User: The target is a thiamine-binding protein domain-containing protein from Chitinophagaceae.

Target sequence: MNHPYIVSAAIQLVPILPGNRHPYQWIDEVIEIIKAEGFRCVVGPFSTSFDADYKSVMNLIDKINQYLLSGSCPEWLLNVQIQVRSGADITSSEKTDKHQ

Starting minibinder: SQEERRQLIIEIIRMILDILRVLAPKLGDRDFMEEYLKDQAELMIREFRKLLRQFENMGGDPEEFNRLYLEFVQLDQAFDTFMFVYRRAQ

Predicted structure:
Amino acid sequence: MNHPYIVSAAIQLVPILPGNRHPYQWIDEVIEIIKAEGFRCVVGPFSTSFDADYKSVMNLIDKINQYLLSGSCPEWLLNVQIQVRSGADITSSEKTDKHQ
Amino acid sequence: SQEERRQLIIEIIRMILDILRVLAPKLGDRDFMEEYLKDQAELMIREFRKLLRQFENMGGDPEEFNRLYLEFVQLDQAFDTFMFVYRRAQ
């Protein structure tokens, strides 16, 4: 990957078959995994957005799926949006600061 | 044109709200998944109402339109995901 810039990402966990857990228990744990990365992040009503380098985004996606597999979540959908600016950084604050 | 796109998005949001208002009362609290879906539907109704008002009240600034459009894309994705899960739960 030759994009050395910050990207703006958003992740939504959607448990399809949550097993014996409430869907929000899975979602809350995933939000904590995202927050533990230490990125600038905002927990929204449906997704958690954050700013990070591309490799860190990919590593985080892998961590989330590994958590769900190890916890035996029967089925989920992981929605990932990545907004990229060719040749430059982009951050969630450029898109949202005026609305906080 | 931007104004034509704004009006189309307003119509889409109103249609989504009509759908959610029909579906949310049908969701009870009989299991964890139904509780979650009801909460999600109610939350989406609130967020789409906020966004509708923003599109209705915006001026002609292209940067404001682009910002609201990105918010619309995110909420629309949440709605599409909700519908997928809702149908699966039927």

Reply: All structures and binding outcomes here come from computation, not measurement.

User: What is the verdict on p.Phe32Leu, p.Gln40Arg and p.Glu71Lys together in the binder?

Reply: Predicted to be detrimental. Phe32 rests against target Arg21 and His22, but the smaller leucine reaches only His22. Arg40 keeps glutamine's contacts with target Tyr24 and Phe46 and adds a hydrogen bond to the Pro45 backbone. Position 71 has no stable contact either way, and binder Arg67 loses target His99. No single substitution can be blamed, and the starting design remains the reference.

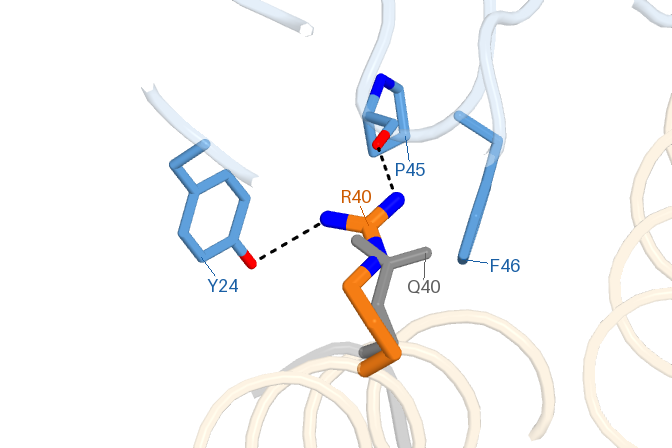
Position 40 in p.Gln40Arg, with the old side chain gray, the new one orange, and target Tyr24, Pro45 and Phe46 blue. Throughout, dashed lines are the polar contacts of just the one model drawn; the text goes by what most predictions agree on, which may be fewer bonds.

User: Any binding penalty from p.Asp39Phe, p.Glu47Val and p.Thr81Phe?

Reply: Yes, a large predicted penalty. In the reference, Asp39 and Thr81 hydrogen-bond to target Tyr24 and Asn79 respectively, while Glu47 lies against target Pro45 and Phe46. Phenylalanine side chains cannot form those bonds, which may contribute, but the mutant cannot be placed reliably, so its contacts are unknown.

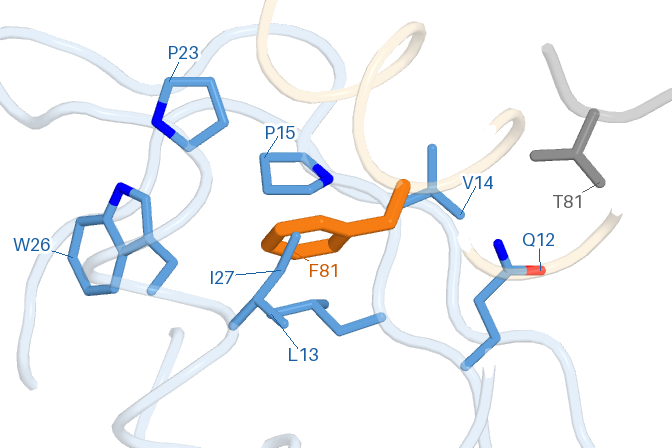
Overlay of p.Thr81Phe on the reference pose, near target Gln12, Val14 and Pro15.

User: Should I prioritize p.Leu75Ser when choosing which binders to make?

Reply: No, deprioritize it; predicted binding falls sharply. Leu75 sits against target Phe46, and with serine no dependable binding arrangement emerges. A small polar side chain probably covers that aromatic ring poorly.

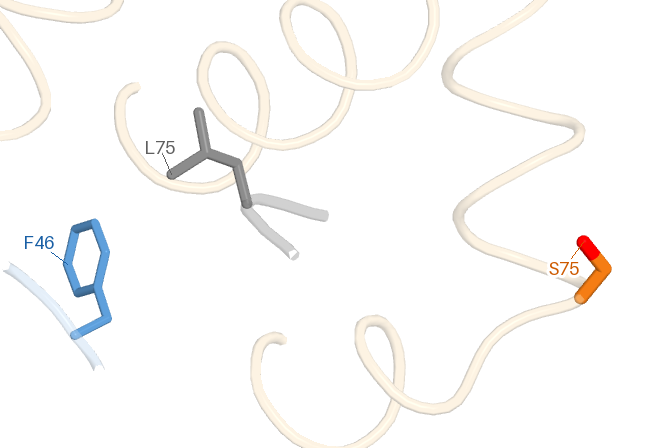
Overlay of p.Leu75Ser on the reference pose, beside target Phe46.

User: Is binding stronger or weaker with p.Gln74Met?

Reply: Neither; it is predicted to be about equal. Gln74 only grazes target Gln81, whereas methionine settles against it, and binder Arg67 loses target His99. The substitution is not kept.

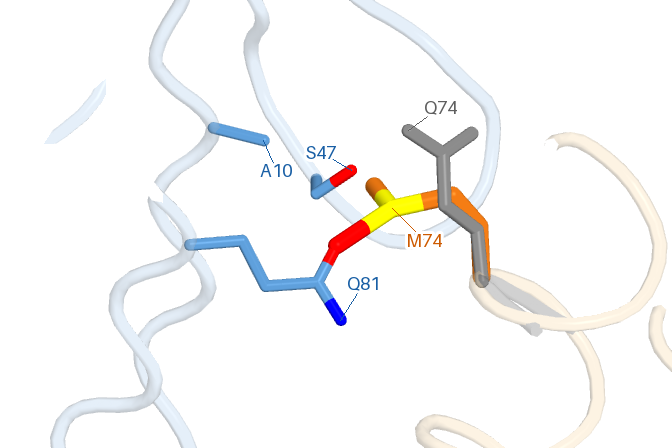
The p.Gln74Met site with target Ala10, Ser47 and Gln81.

User: Before I put p.Gln40Trp on the order sheet, does it hurt binding?

Reply: Yes, modelled binding suffers badly. Tryptophan keeps contact with target Phe46 and reaches Val14, but gives up glutamine's hydrogen bond to target Tyr24. Binder Tyr36 gains target Pro15, while Arg67 loses target His99. The extra nonpolar contact apparently cannot offset the missing bond or the added bulk.

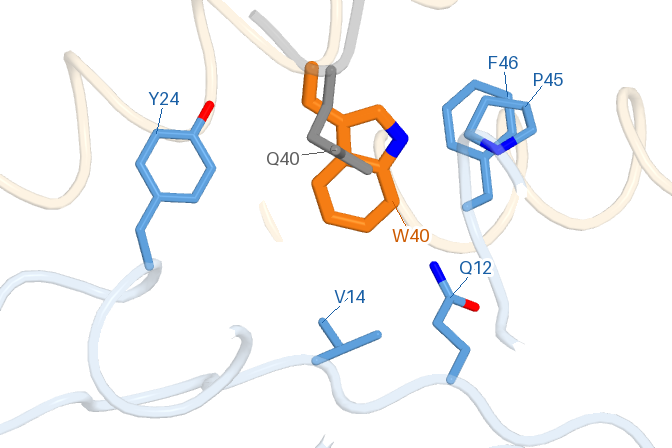
The p.Gln40Trp site with target Val14, Tyr24 and Phe46.

User: Does the binder attach better after p.Asp18Glu?

Reply: No, it is expected to attach about as before. Neither acidic residue, on the first helix, makes lasting target contact. Binder Arg67 again loses target His99, suggesting that contact matters little. The reference is unchanged.

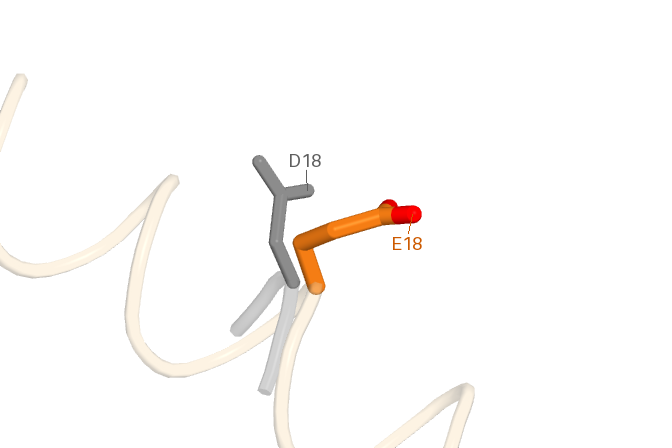
The p.Asp18Glu site, with no target residue near enough to draw.

User: What is the verdict on p.Leu75Tyr?

Reply: Predicted to be beneficial, and this mutant becomes the reference. Where leucine touches only target Phe46, tyrosine spans Pro45 too, so its broad ring plausibly covers this loop better. Binder Gln77 also gains target Asn79, although Gln40 loses target Phe46 and Arg67 loses target His99.

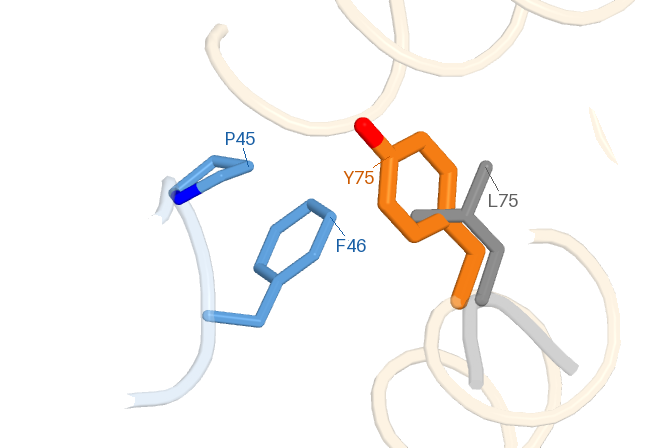
The p.Leu75Tyr site with target Pro45 and Phe46.

User: Any binding penalty from p.Glu56Gln, p.Gln77Thr and p.Thr81Ser?

Reply: Yes, a heavy computed penalty. In the reference, Gln77 touches target Asn79, Thr81 meets target Val14 and hydrogen-bonds to Asn79, and Glu56 has no persistent target partner. The mutant's placement is too uncertain for contacts to explain the drop.

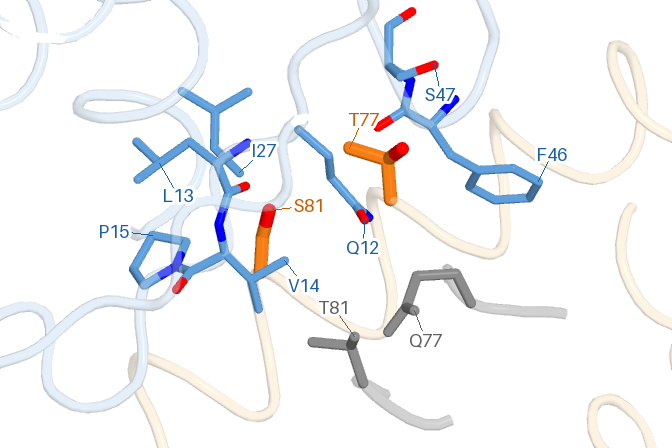
Overlay of p.Thr81Ser and p.Gln77Thr on the reference pose, near target Gln12, Val14 and Phe46.

User: Should I prioritize the mutant with p.Met33Phe, p.Met44Leu and p.Tyr75Trp?

Reply: No, deprioritize it; expected binding falls steeply. Phe33 retains target Pro18 and adds Pro23, Leu44 still meets target Phe46, and Trp75 still covers target Pro45 and Phe46. Binder Gln77 trades target Asn79 for a hydrogen bond to target Gln81. These largely preserved contacts do not explain the loss.

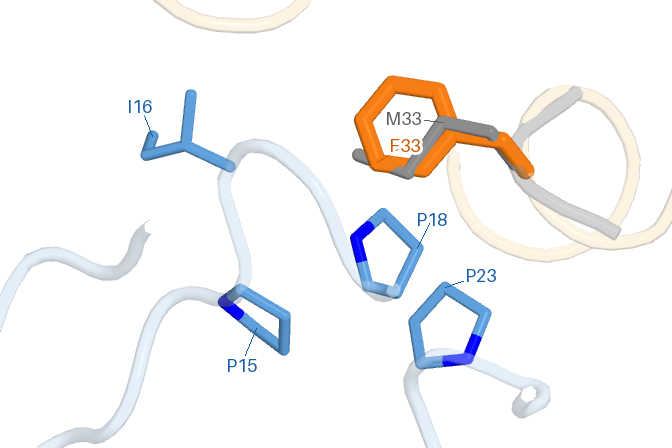
The p.Met33Phe site with target Ile16, Pro18 and Pro23.

User: Stronger or weaker with p.Tyr36Arg, p.Arg67Val and p.Ala78Val?

Reply: Much weaker, by prediction. Arg36 keeps tyrosine's partners, target Pro23, Tyr24 and Ile27; Val78 keeps target Phe46; and position 67 moves from target Thr96 to His99. However, Gln40 loses its bond to target Tyr24, and Tyr75 loses target Pro45, despite gains for binder Phe32 and Glu35. Charge on a nonpolar patch or crowding at position 78 could be responsible.

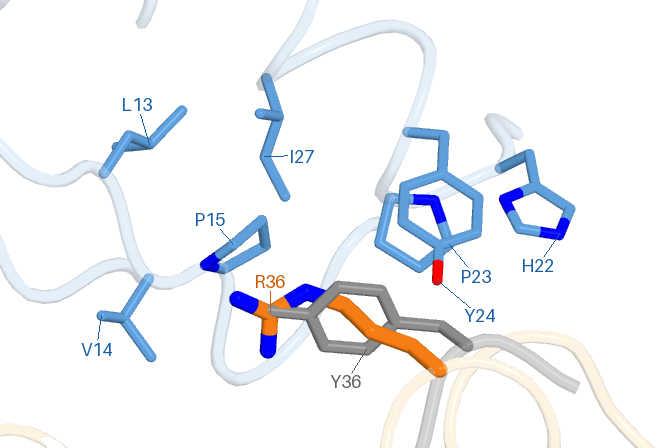
The p.Tyr36Arg site with target Pro23, Tyr24 and Ile27.

User: Before I order p.Tyr36Leu with p.Glu63Gly and p.Arg67His, do they hurt binding?

Reply: Yes, predicted binding suffers greatly. Leu36 holds target Tyr24 but loses Pro23 and Ile27, His67 loses target Thr96, and position 63 has no regular contact either way. The binder shifts, bringing Phe84 onto target Leu77 but losing contact with target Arg21 and hydrogen bonds to target Tyr24 and Gln81. Removing the aromatic ring may matter, and glycine may also loosen the third helix.

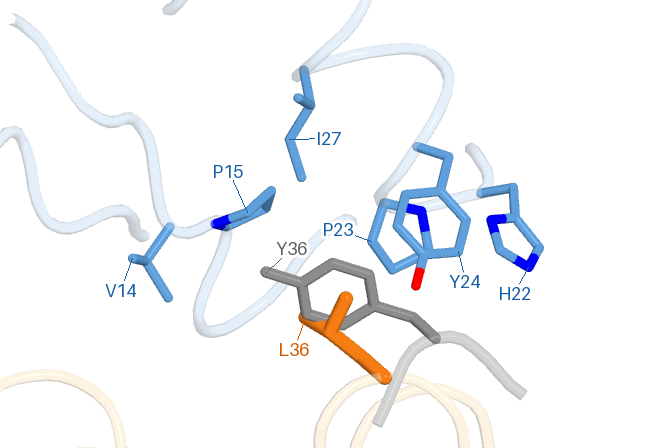
The p.Tyr36Leu site with target Pro23, Tyr24 and Ile27.

User: Does the binder attach better after p.Phe32Tyr?

Reply: No, modelled attachment is about as before. Either ring lies against target Arg21 and His22, so the hydroxyl seems to add little. Binder Thr81 picks up target Leu77, but the reference keeps Phe32.

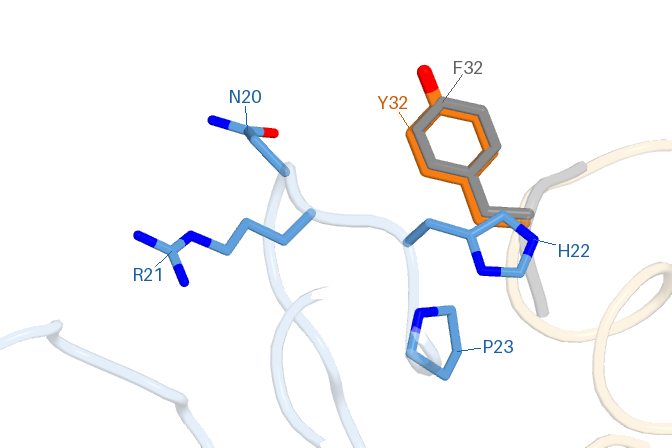
The p.Phe32Tyr site with target Arg21 and His22.

User: What is the verdict on p.Gln77Thr, p.Asp80Arg and p.Thr81Ser?

Reply: Beneficial in the prediction, and all three enter the reference. Thr77 still touches target Asn79, while Ser81 preserves the contact with target Val14 and the bond to Asn79. Binder Val85 gains target Ile16, and position 80 has no stable target contact before or after. The same substitutions at 77 and 81 fare badly alongside p.Glu56Gln, so the accompanying change appears to matter, though the contacts do not show why.

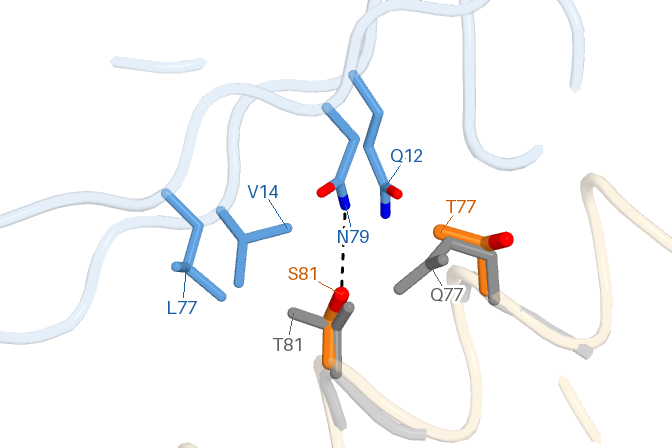
The p.Thr81Ser and p.Gln77Thr sites with target Val14, Leu77 and Asn79.

User: Any binding penalty from p.Met83Glu?

Reply: None is predicted, and no bonus either. Neither side chain consistently engages the target, which probably explains why the charge is tolerated. Met83 stays.

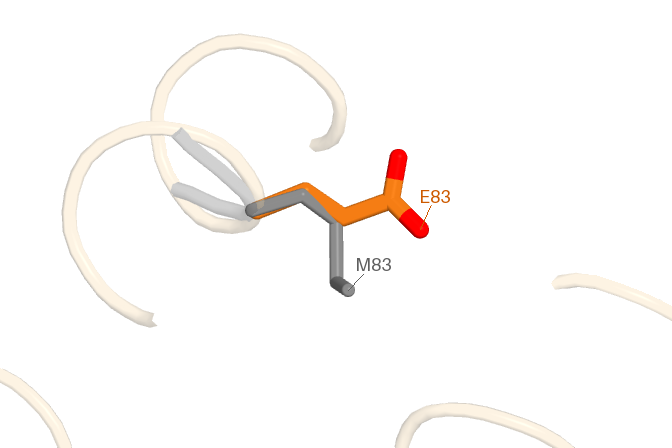
The p.Met83Glu site, with no target residue near enough to draw.

User: Should I prioritize p.Gln74Glu?

Reply: There is no particular reason to; computed binding is essentially unchanged. Gln74 hydrogen-bonds to target Gln81 in this reference, whereas glutamate touches and bonds to target Ser47. One polar contact seems to replace another, and Gln74 stays.

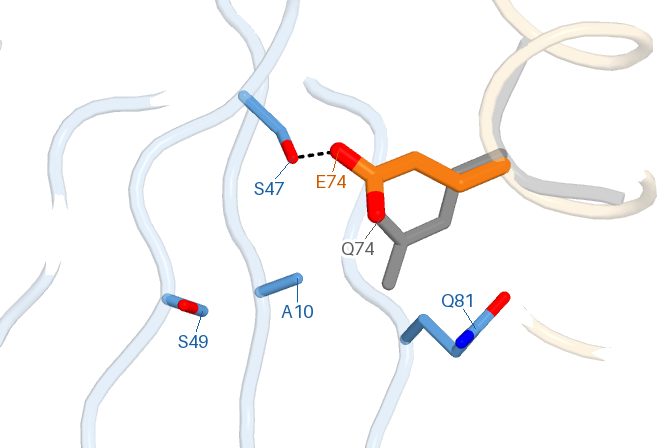
The p.Gln74Glu site with target Ser47, Ser49 and Gln81.

User: Which word fits binding with p.Ala78Leu: stronger or weaker?

Reply: Weaker, by a wide predicted margin. Both residues touch target Phe46, but with leucine, binder Tyr75 loses target Pro45, even as Gln74 gains a backbone hydrogen bond with target Gln12. The mutant containing Val78 loses the same Pro45 contact, suggesting that bulk here disturbs the fit against the loop.

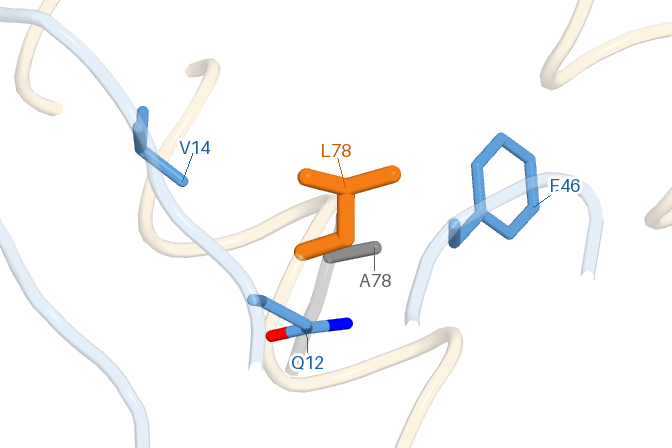
The p.Ala78Leu site with target Gln12, Val14 and Phe46.

User: Before p.Phe32Gln, p.Gln40Phe and p.Arg88Gln go on the order sheet, does the combination hurt binding?

Reply: Yes, binding is expected to suffer. Gln32 keeps target His22 but loses Arg21, Phe40 swaps the bond to target Tyr24 for contact with Phe46, and Gln88 forfeits the salt bridge to target Glu75. Binder Tyr36 gains target Pro15, while Gln74 loses its bond to target Gln81. Any of these losses could contribute.

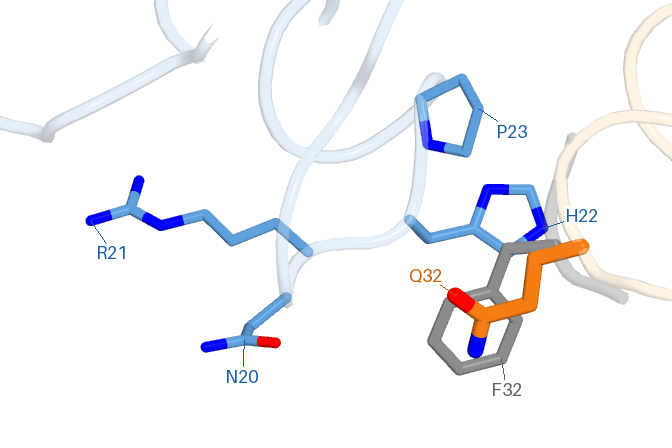
The p.Phe32Gln site with target Arg21 and His22.

User: Does the binder attach better after p.Ile10Met, p.Phe32Gly and p.Ser81Thr?

Reply: No, it is predicted to attach less well. Gly32 offers only a backbone hydrogen bond to target His22, where the ring covers both Arg21 and His22. Thr81 keeps serine's contacts and adds target Leu77, and position 10 has no lasting contact either way. The missing ring is a plausible cause, but it is not isolated.

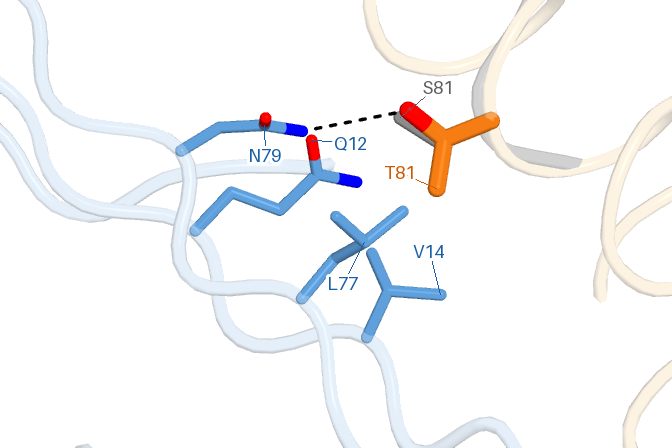
The p.Ser81Thr site with target Val14, Leu77 and Asn79.

User: Which design is best overall?

Reply: The one carrying p.Leu75Tyr, p.Gln77Thr, p.Asp80Arg and p.Thr81Ser. Its predicted binding is far better than the starting design's, and its interface is modelled with confidence.

Final sequence: SQEERRQLIIEIIRMILDILRVLAPKLGDRDFMEEYLKDQAELMIREFRKLLRQFENMGGDPEEFNRLYLEFVQYDTAFRSFMFVYRRAQ

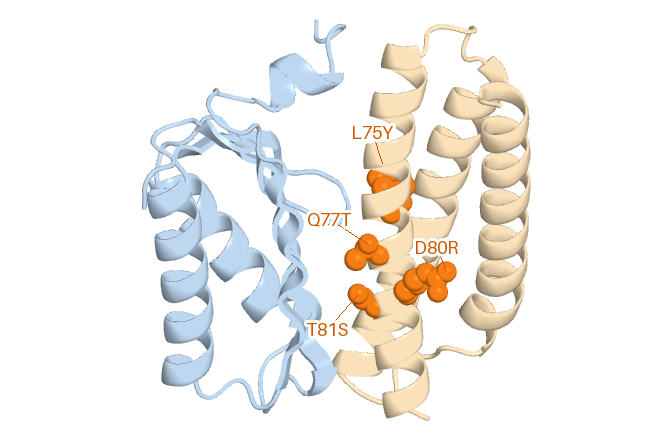
The whole final complex, with the target pale blue, the binder pale orange and side chains that differ from the start as orange spheres.

User: What does this target want from a binder?

Reply: The predictions favor close coverage of the target's Pro45–Phe46 loop by the binder's second and third helices, through Leu43, Met44, Glu47, Tyr75 and Ala78. At 75, tyrosine beats leucine and serine fares much worse, while 78 appears to need a small side chain.

Around target Arg21 to Ile27, they favor aromatic rings at binder positions 32 and 36, though that evidence comes mostly from combined substitutions. They also favor polar side chains, Asp39 and Gln40, that hydrogen-bond to target Tyr24.

Along the target's strands, the best model places small hydroxyl-bearing Thr77 and Ser81 by target Asn79, nonpolar Phe84 and Val85 on target Ile16, and positive Arg88 opposite target Glu75. Binder positions 18, 74 and 83 tolerate the changes tried without benefit. The predictions argue against bulky aromatics at 40, enlarging Ala78, shrinking position 75, or removing the rings at 32 and 36.